# Substitutions in a minibinder against a Clostridium protein

The target is the regulator of ribonuclease activity B domain-containing protein from Clostridium, possibly a single domain of it.

Target sequence: MFKSINYKFKANIEKRERERLYLDTIKALKNAGSDLSKPHHIEHHFAVMHNCNITKMAESLKNEGYEVSEVYEETKEHGEKYYYFDGCKYCLVEPNIIFAESKRMTEIAAAFNEVYDGWGTKVE

Starting minibinder: MAAKKREYVYFIGDPDSDDLSDSYQVRVTVSDDDDLDAIVRRARRYIDRPDVALRLARRLLDRAR

All structures and all gains or losses in binding are computed, and none has been checked by experiment.

## The first strand and its loop

Mutant 1 changes the binder from Y to Q at position 8, P to F at 15, D to F at 16 and R to Q at 58. Y8 lies against target T121 and K122, P15 against target A47, Y82, V115 and D117. D16 pairs with target K76, and R58 hydrogen-bonds to target Y72. How does it compare with the starting design, our reference?

Prediction: It ranks far lower, with no reliable pose. Bulky rings may crowd the loop, though the substitutions cannot be judged separately.

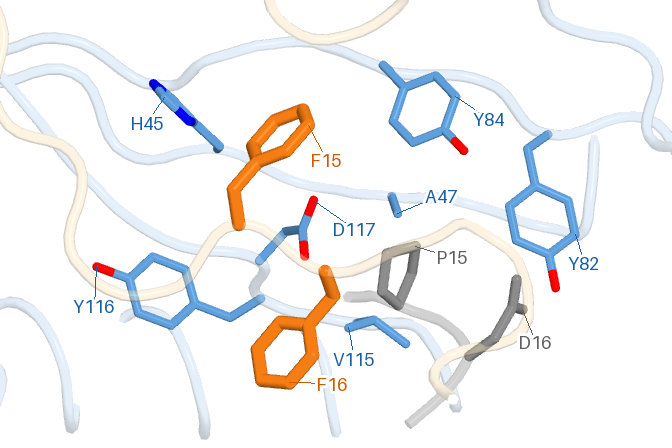
P to F at 15 and D to F at 16, overlaid on the earlier pose near target A47, Y82 and V115, with old side chains gray, new ones orange and target residues blue. Throughout, dashed lines are the polar contacts of just the one model drawn; the text counts only contacts that most of the models share.

Mutant 2 has Y to D at position 8, Y to F at 10, P to S at 15 and L to M at 54. Binder Y10 hydrogen-bonds to target E43 and meets H45; L54 grazes target Y72. What follows?

Prediction: The modelled interface deteriorates sharply, and placement is uncertain. Losing the packing of Y8 and P15 is a plausible cause.

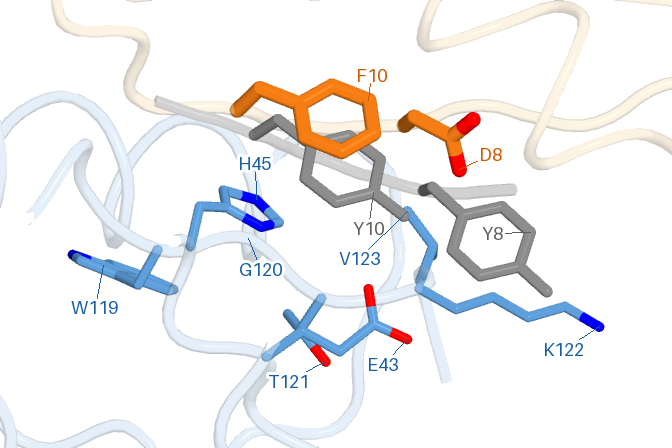
Y to F at 10 and Y to D at 8, near target E43, H45 and K122.

Mutant 3 makes D to E at position 14, L to E at 20, R to A at 27 and D to E at 51. Binder D14 bonds to target D117, L20 covers target E17, R18 and L21, R27 touches target A32, and D51 pairs with target K76. Do these help or hurt?

Prediction: They are expected to hurt. E20 and A27 leave the target, while E14 and E51 only brush it. A carboxylate probably replaces leucine's nonpolar packing poorly.

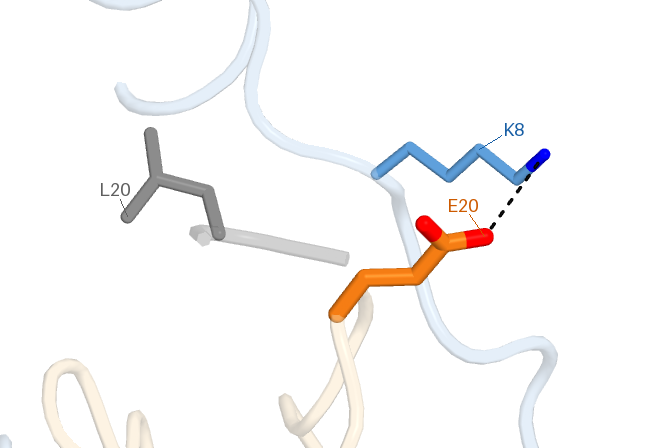
L to E at 20, with the old binder overlaid on the new pose and target K8 drawn.

## The two strands and the target's helix

Mutant 4 carries Y to V at position 10, G to Q at 13, Q to H at 25 and A to L at 43. Binder G13 pairs its backbone with target D117, Q25 touches target D24, and A43 has no lasting contact. Where does it rank?

Prediction: Far lower. Q13 and H25 add contacts, but V10 keeps only target G120, and binder P15 leaves target A47 and Y82. Valine may be too short to reach target H45.

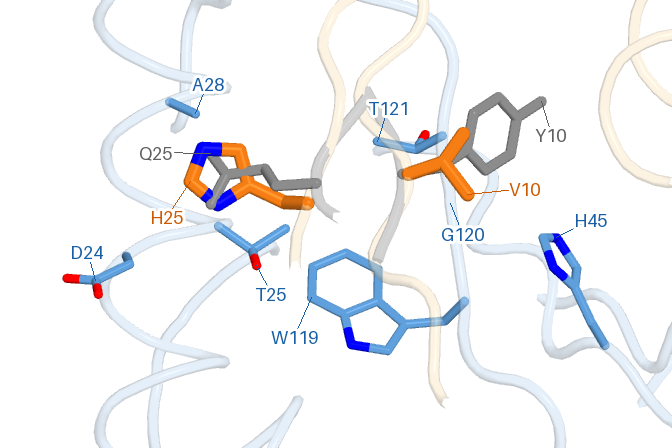
Y to V at 10 and Q to H at 25, near target H45, G120 and D24.

Mutant 5 combines Y to E at position 8, L to A at 20, Q to H at 25 and L to A at 54. The old residues meet target K122, L21, D24 and, faintly, Y72, respectively. What is the effect?

Prediction: It is predicted to bind much worse, and no dependable pose emerges. Removing the ring at 8 and shortening the leucine at 20 probably sacrifices useful packing.

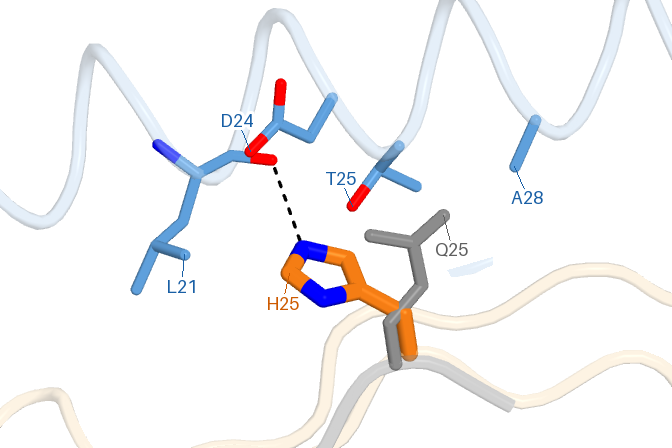
Q to H at 25, near target L21, D24, T25 and A28.

Mutant 6 introduces E to I at position 7, V to Y at 9, and R to H at both 59 and 63. Binder E7 pairs its backbone with target V123, and V9 rests on target A28 and L29. Both arginines form salt bridges with target D86, and R63 also with target E43. How does it fare?

Prediction: It ranks far lower and finds no convincing position. Tyrosine may overfill the space at 9, and shorter, mostly neutral histidines would struggle to keep the salt bridges.

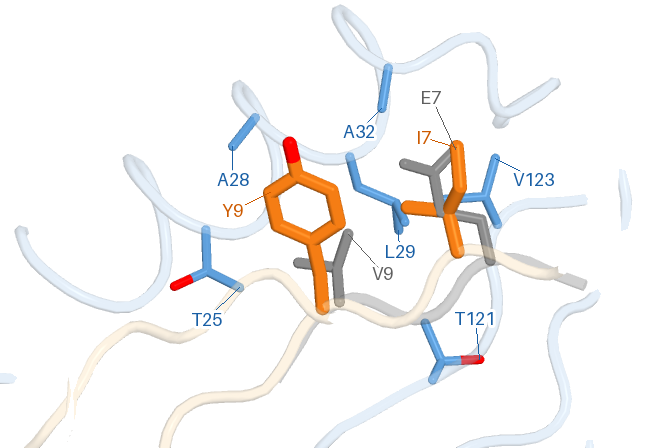
V to Y at 9 and E to I at 7, near target A28, L29 and V123.

Mutant 7 has Y to W at position 8, Y to H at 10, Q to I at 25 and D to Q at 62. The binder's tyrosines lie along target T121 and K122, and E43 and H45, respectively. Q25 touches target D24, and D62 has no stable partner. What happens?

Prediction: The modelled interface improves, and this mutant becomes the reference. W8 retains its partners, while H10 gives up target E43 but hydrogen-bonds to target H45 and the G120 backbone. I25 spreads over target L21, D24 and T25, and Q62 reaches target E70. Better packing and a well-placed polar ring may both contribute.

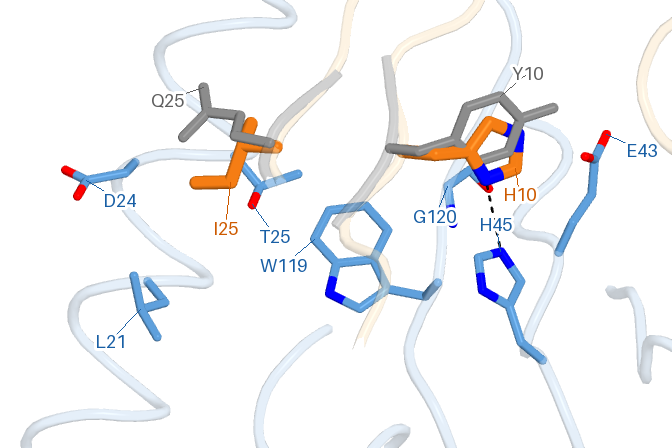
Y to H at 10 and Q to I at 25, near target H45, G120, L21 and T25.

## The second helix and the strand edge

Mutant 8 makes E to T at position 7, G to Q at 13, L to R at 54 and R to A at 55. Binder E7 and G13 make backbone bonds, and L54 skims target Y72. R55 contacts target Y72 and Y84 and pairs with E74, but sits near the positive K76. How does it compare?

Prediction: It is predicted to bind better and replaces the reference. The backbone bonds persist, and Q13 adds a hydrogen bond to target R18. R54 takes over the E74 salt bridge and bonds to the target's T75 backbone, while A55 rests on Y84. Moving the arginine may relieve repulsion from K76. Q13 also appears in mutant 4, so it does not guarantee a gain.

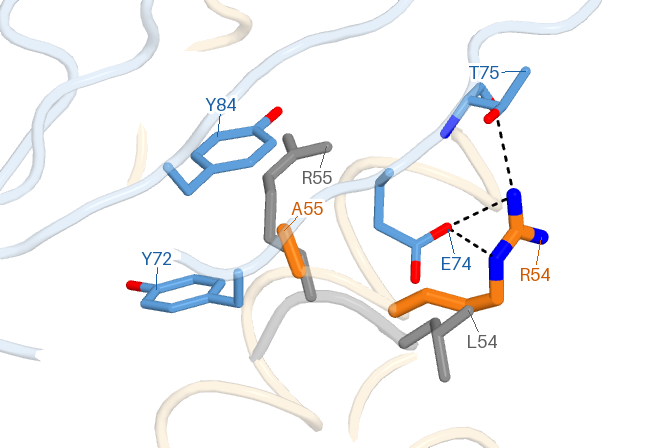
R to A at 55 and L to R at 54, near target Y72, E74, T75 and Y84.

Mutant 9 carries R to T at position 6, H to F at 10, F to Y at 11 and D to E at 51. Binder R6 touches target K122, H10 bonds to target H45 and G120, F11 nestles among target L21, Y22, T25 and W119, and D51 meets target K76. What do these similar rings and other substitutions do?

Prediction: The mutant ranks lower. T6 and Y11 keep their partners, but E51 makes only glancing contact. F10 packs without histidine's hydrogen bonds, which may explain the drop.

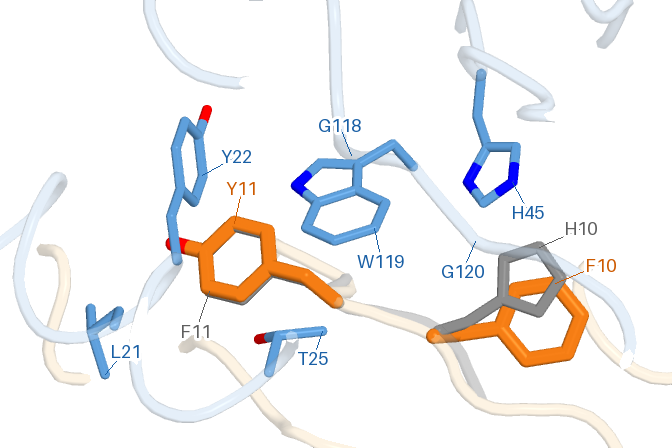
F to Y at 11 and H to F at 10, near target Y22, W119 and H45.

Mutant 10 changes T to E at position 7, W to Y at 8, H to S at 10 and Q to P at 13. These binder strand residues engage target V123, T121, H45 and D117, respectively. What becomes of the interface?

Prediction: In the model it deteriorates severely. E7 keeps its backbone bond, but Y8 loses target T121 and S10 hardly reaches the target. Proline lacks a backbone NH, and P13 no longer bonds to target D117 or R18. The following loop also loses contacts, suggesting disrupted strand pairing.

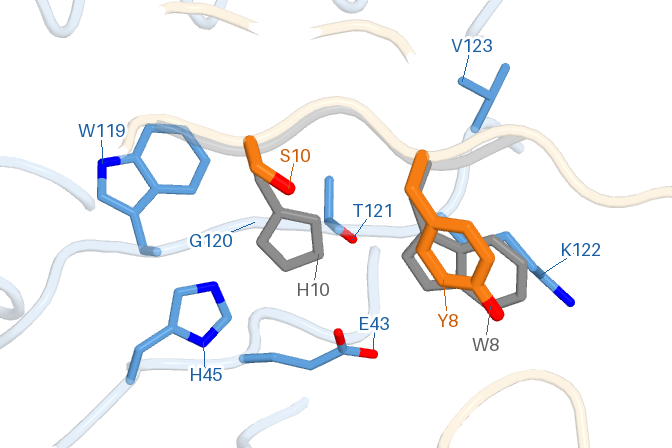
H to S at 10 and W to Y at 8, near target H45, G120 and K122.

## The packing around the strands

Mutant 11 has V to I at position 9, L to T at 20, R to Y at 27 and V to H at 52. Binder V9 contacts target A28 and L29, L20 spans target E14 to L21, R27 meets target A32, and V52 grazes target Y84. Is this favorable?

Prediction: It is expected to hurt. I9 adds target V123, T20 hydrogen-bonds to target E14, Y27 shifts to target A28, and H52 packs against target Y84. Despite some losses elsewhere, the contacts offer no clear explanation.

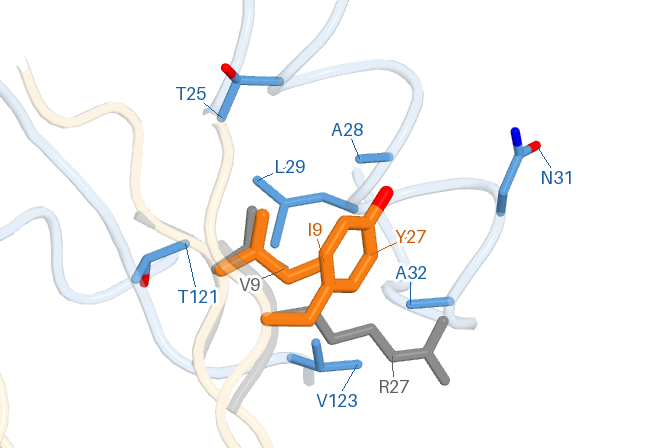
V to I at 9 and R to Y at 27, near target A28, L29 and A32.

Mutant 12 combines T to V at position 7, P to K at 15, I to K at 25 and R to W at 59. Binder T7 meets target V123, P15 target A47 and Y82, and I25 target D24 and T25. R59 bonds to target Y72 and D86. Where does it rank?

Prediction: Far below the reference, without a trustworthy pose. Lysines may suit these packing sites poorly, and tryptophan cannot form R59's salt bridge.

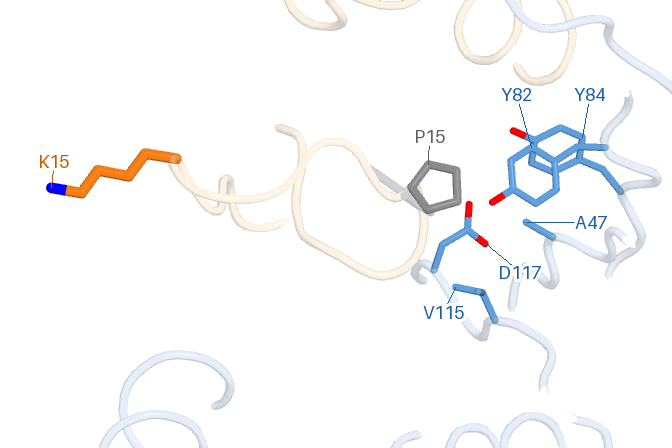
P to K at 15, overlaid on the earlier pose near target A47, Y82 and V115.

Mutant 13 makes R to L at position 6, F to L at 11, R to Y at 54 and R to A at 63. Binder R6 touches target K122, F11 packs between the target's helix and W119, and R54 and R63 pair with target E74 and E43. What results?

Prediction: It is predicted to bind worse. L6 keeps its contact, but L11 loses packing on target W119, and neither Y54 nor A63 forms a salt bridge. Lost charge pairing and lost aromatic surface could each matter.

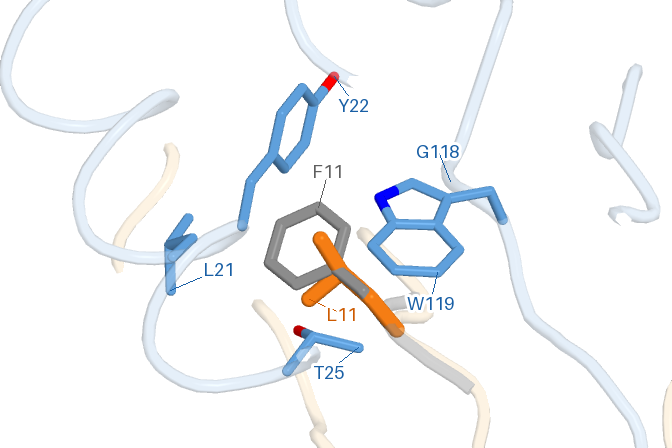
F to L at 11, near target L21, Y22, T25 and W119.

Mutant 14 introduces F to D at position 11, L to S at 20, D to E at 51 and R to K at 59. Binder F11 and L20 both cover target L21, D51 touches target K76, and R59 engages target H45, Y72 and D86. How does it do?

Prediction: The modelled interface deteriorates greatly. E51 still meets K76, and K59 keeps the salt bridge but loses H45. D11 hydrogen-bonds to target T25 yet stops packing on L21 and W119, and S20 makes little contact. This largely nonpolar patch probably tolerates charge poorly.

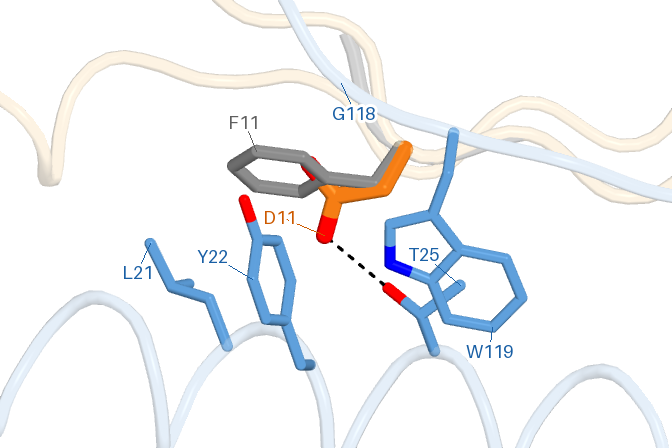
F to D at 11, near target L21, Y22, T25 and W119.

## The strand and helix over the target's sheet

Mutant 15 carries W to Y at position 8, H to S at 10, Q to P at 13 and Q to R at 62. The binder's strand residues engage target T121, H45 and D117, while Q62 bonds to the target's E70 backbone. What is expected?

Prediction: It ranks much lower. Y8 keeps its partners and R62 packs on target E70 and Y72, but S10 and P13 shed the same hydrogen bonds as in mutant 10. The repeat points to the shared strand substitutions without separating them.

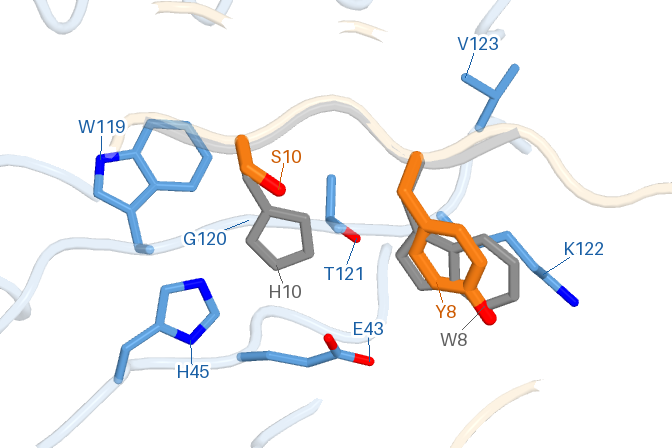
H to S at 10 and W to Y at 8, near target H45, W119 and T121.

Mutant 16 has W to D at position 8, P to I at 15, I to Y at 25 and R to W at 58. The old residues meet target K122, Y82, T25 and, through a salt bridge, E74, respectively. Does this help or hurt?

Prediction: It is expected to hurt badly. I15 adds contacts and Y25 holds its own, but W58 loses E74, D8 approaches the like-charged target E43, and binder H10 loses target H45. Repulsion may unsettle the strand.

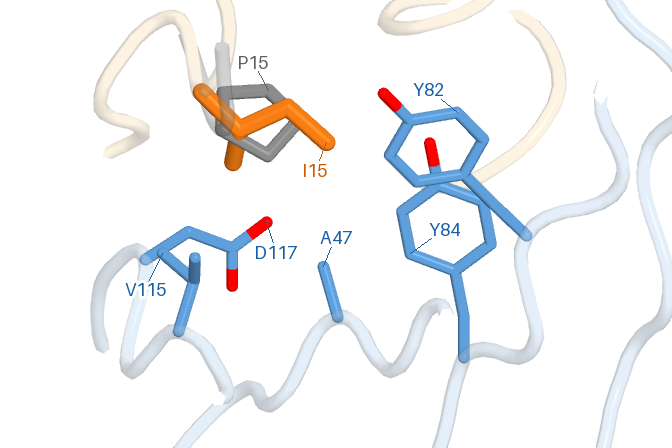
P to I at 15, near target A47, Y82, V115 and D117.

Mutant 17 makes R to W at position 6, H to W at 10, L to N at 20 and R to V at 59. Binder R6 touches target K122, H10 bonds to target H45 and G120, L20 covers the target's helix, and R59 pairs with target D86. How does it compare?

Prediction: It is predicted to bind worse. W6 keeps its contact, and N20 trades some packing for hydrogen bonds. W10 packs broadly without histidine's bonds, and V59 retains only target Y72. Extra bulk apparently fails to replace these polar interactions.

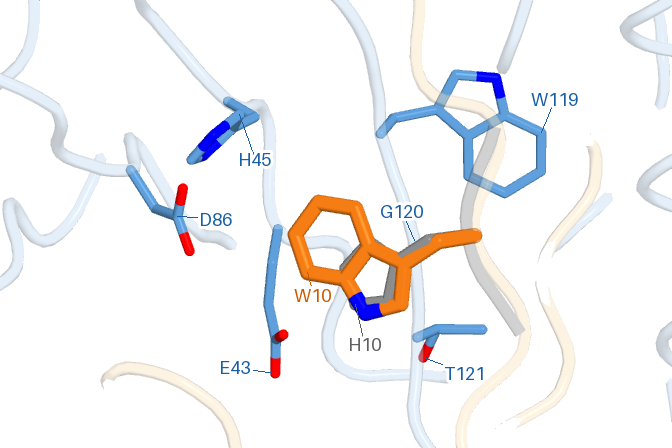
H to W at 10, near target E43, H45, W119 and G120.

## What the target wants

The best design is mutant 8, which also carries the substitutions of mutant 7. It ranks higher than the start, and its modelled interface is confident.

Final minibinder: MAAKKRTWVHFIQDPDSDDLSDSYIVRVTVSDDDDLDAIVRRARRYIDRPDVARALARRLLQRAR

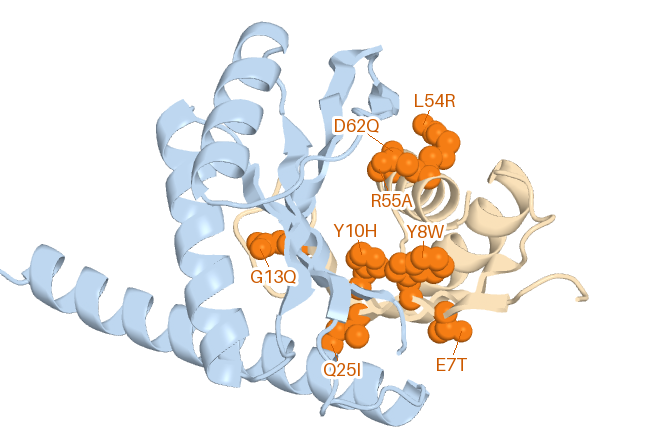
The final complex, with the target pale blue, the binder pale orange and side chains that differ from the start as orange spheres.

The predictions favor a binder strand whose backbone at 7, 9, 11 and 13 pairs with target V123, T121, W119 and D117. Along it, they favor a large aromatic at 8, valine at 9, hydrogen-bonding histidine at 10, phenylalanine at 11 and glutamine at 13. Nonpolar packing comes from P15 against target A47 and Y82, and from L20 and I25 against the target's helix, while D16 pairs with target K76.

On the binder's second helix, the favored pattern is arginine at 54 and 58 for target E74, at 59 for D86 and at 63 for E43, with a small residue at 55.

The predictions disfavor acids at 8 and 11, small residues at 10, proline at 13, replacing P15 or L20, and removing the helix's salt bridges. Because every mutant combines substitutions, each preference for a single position remains an inference.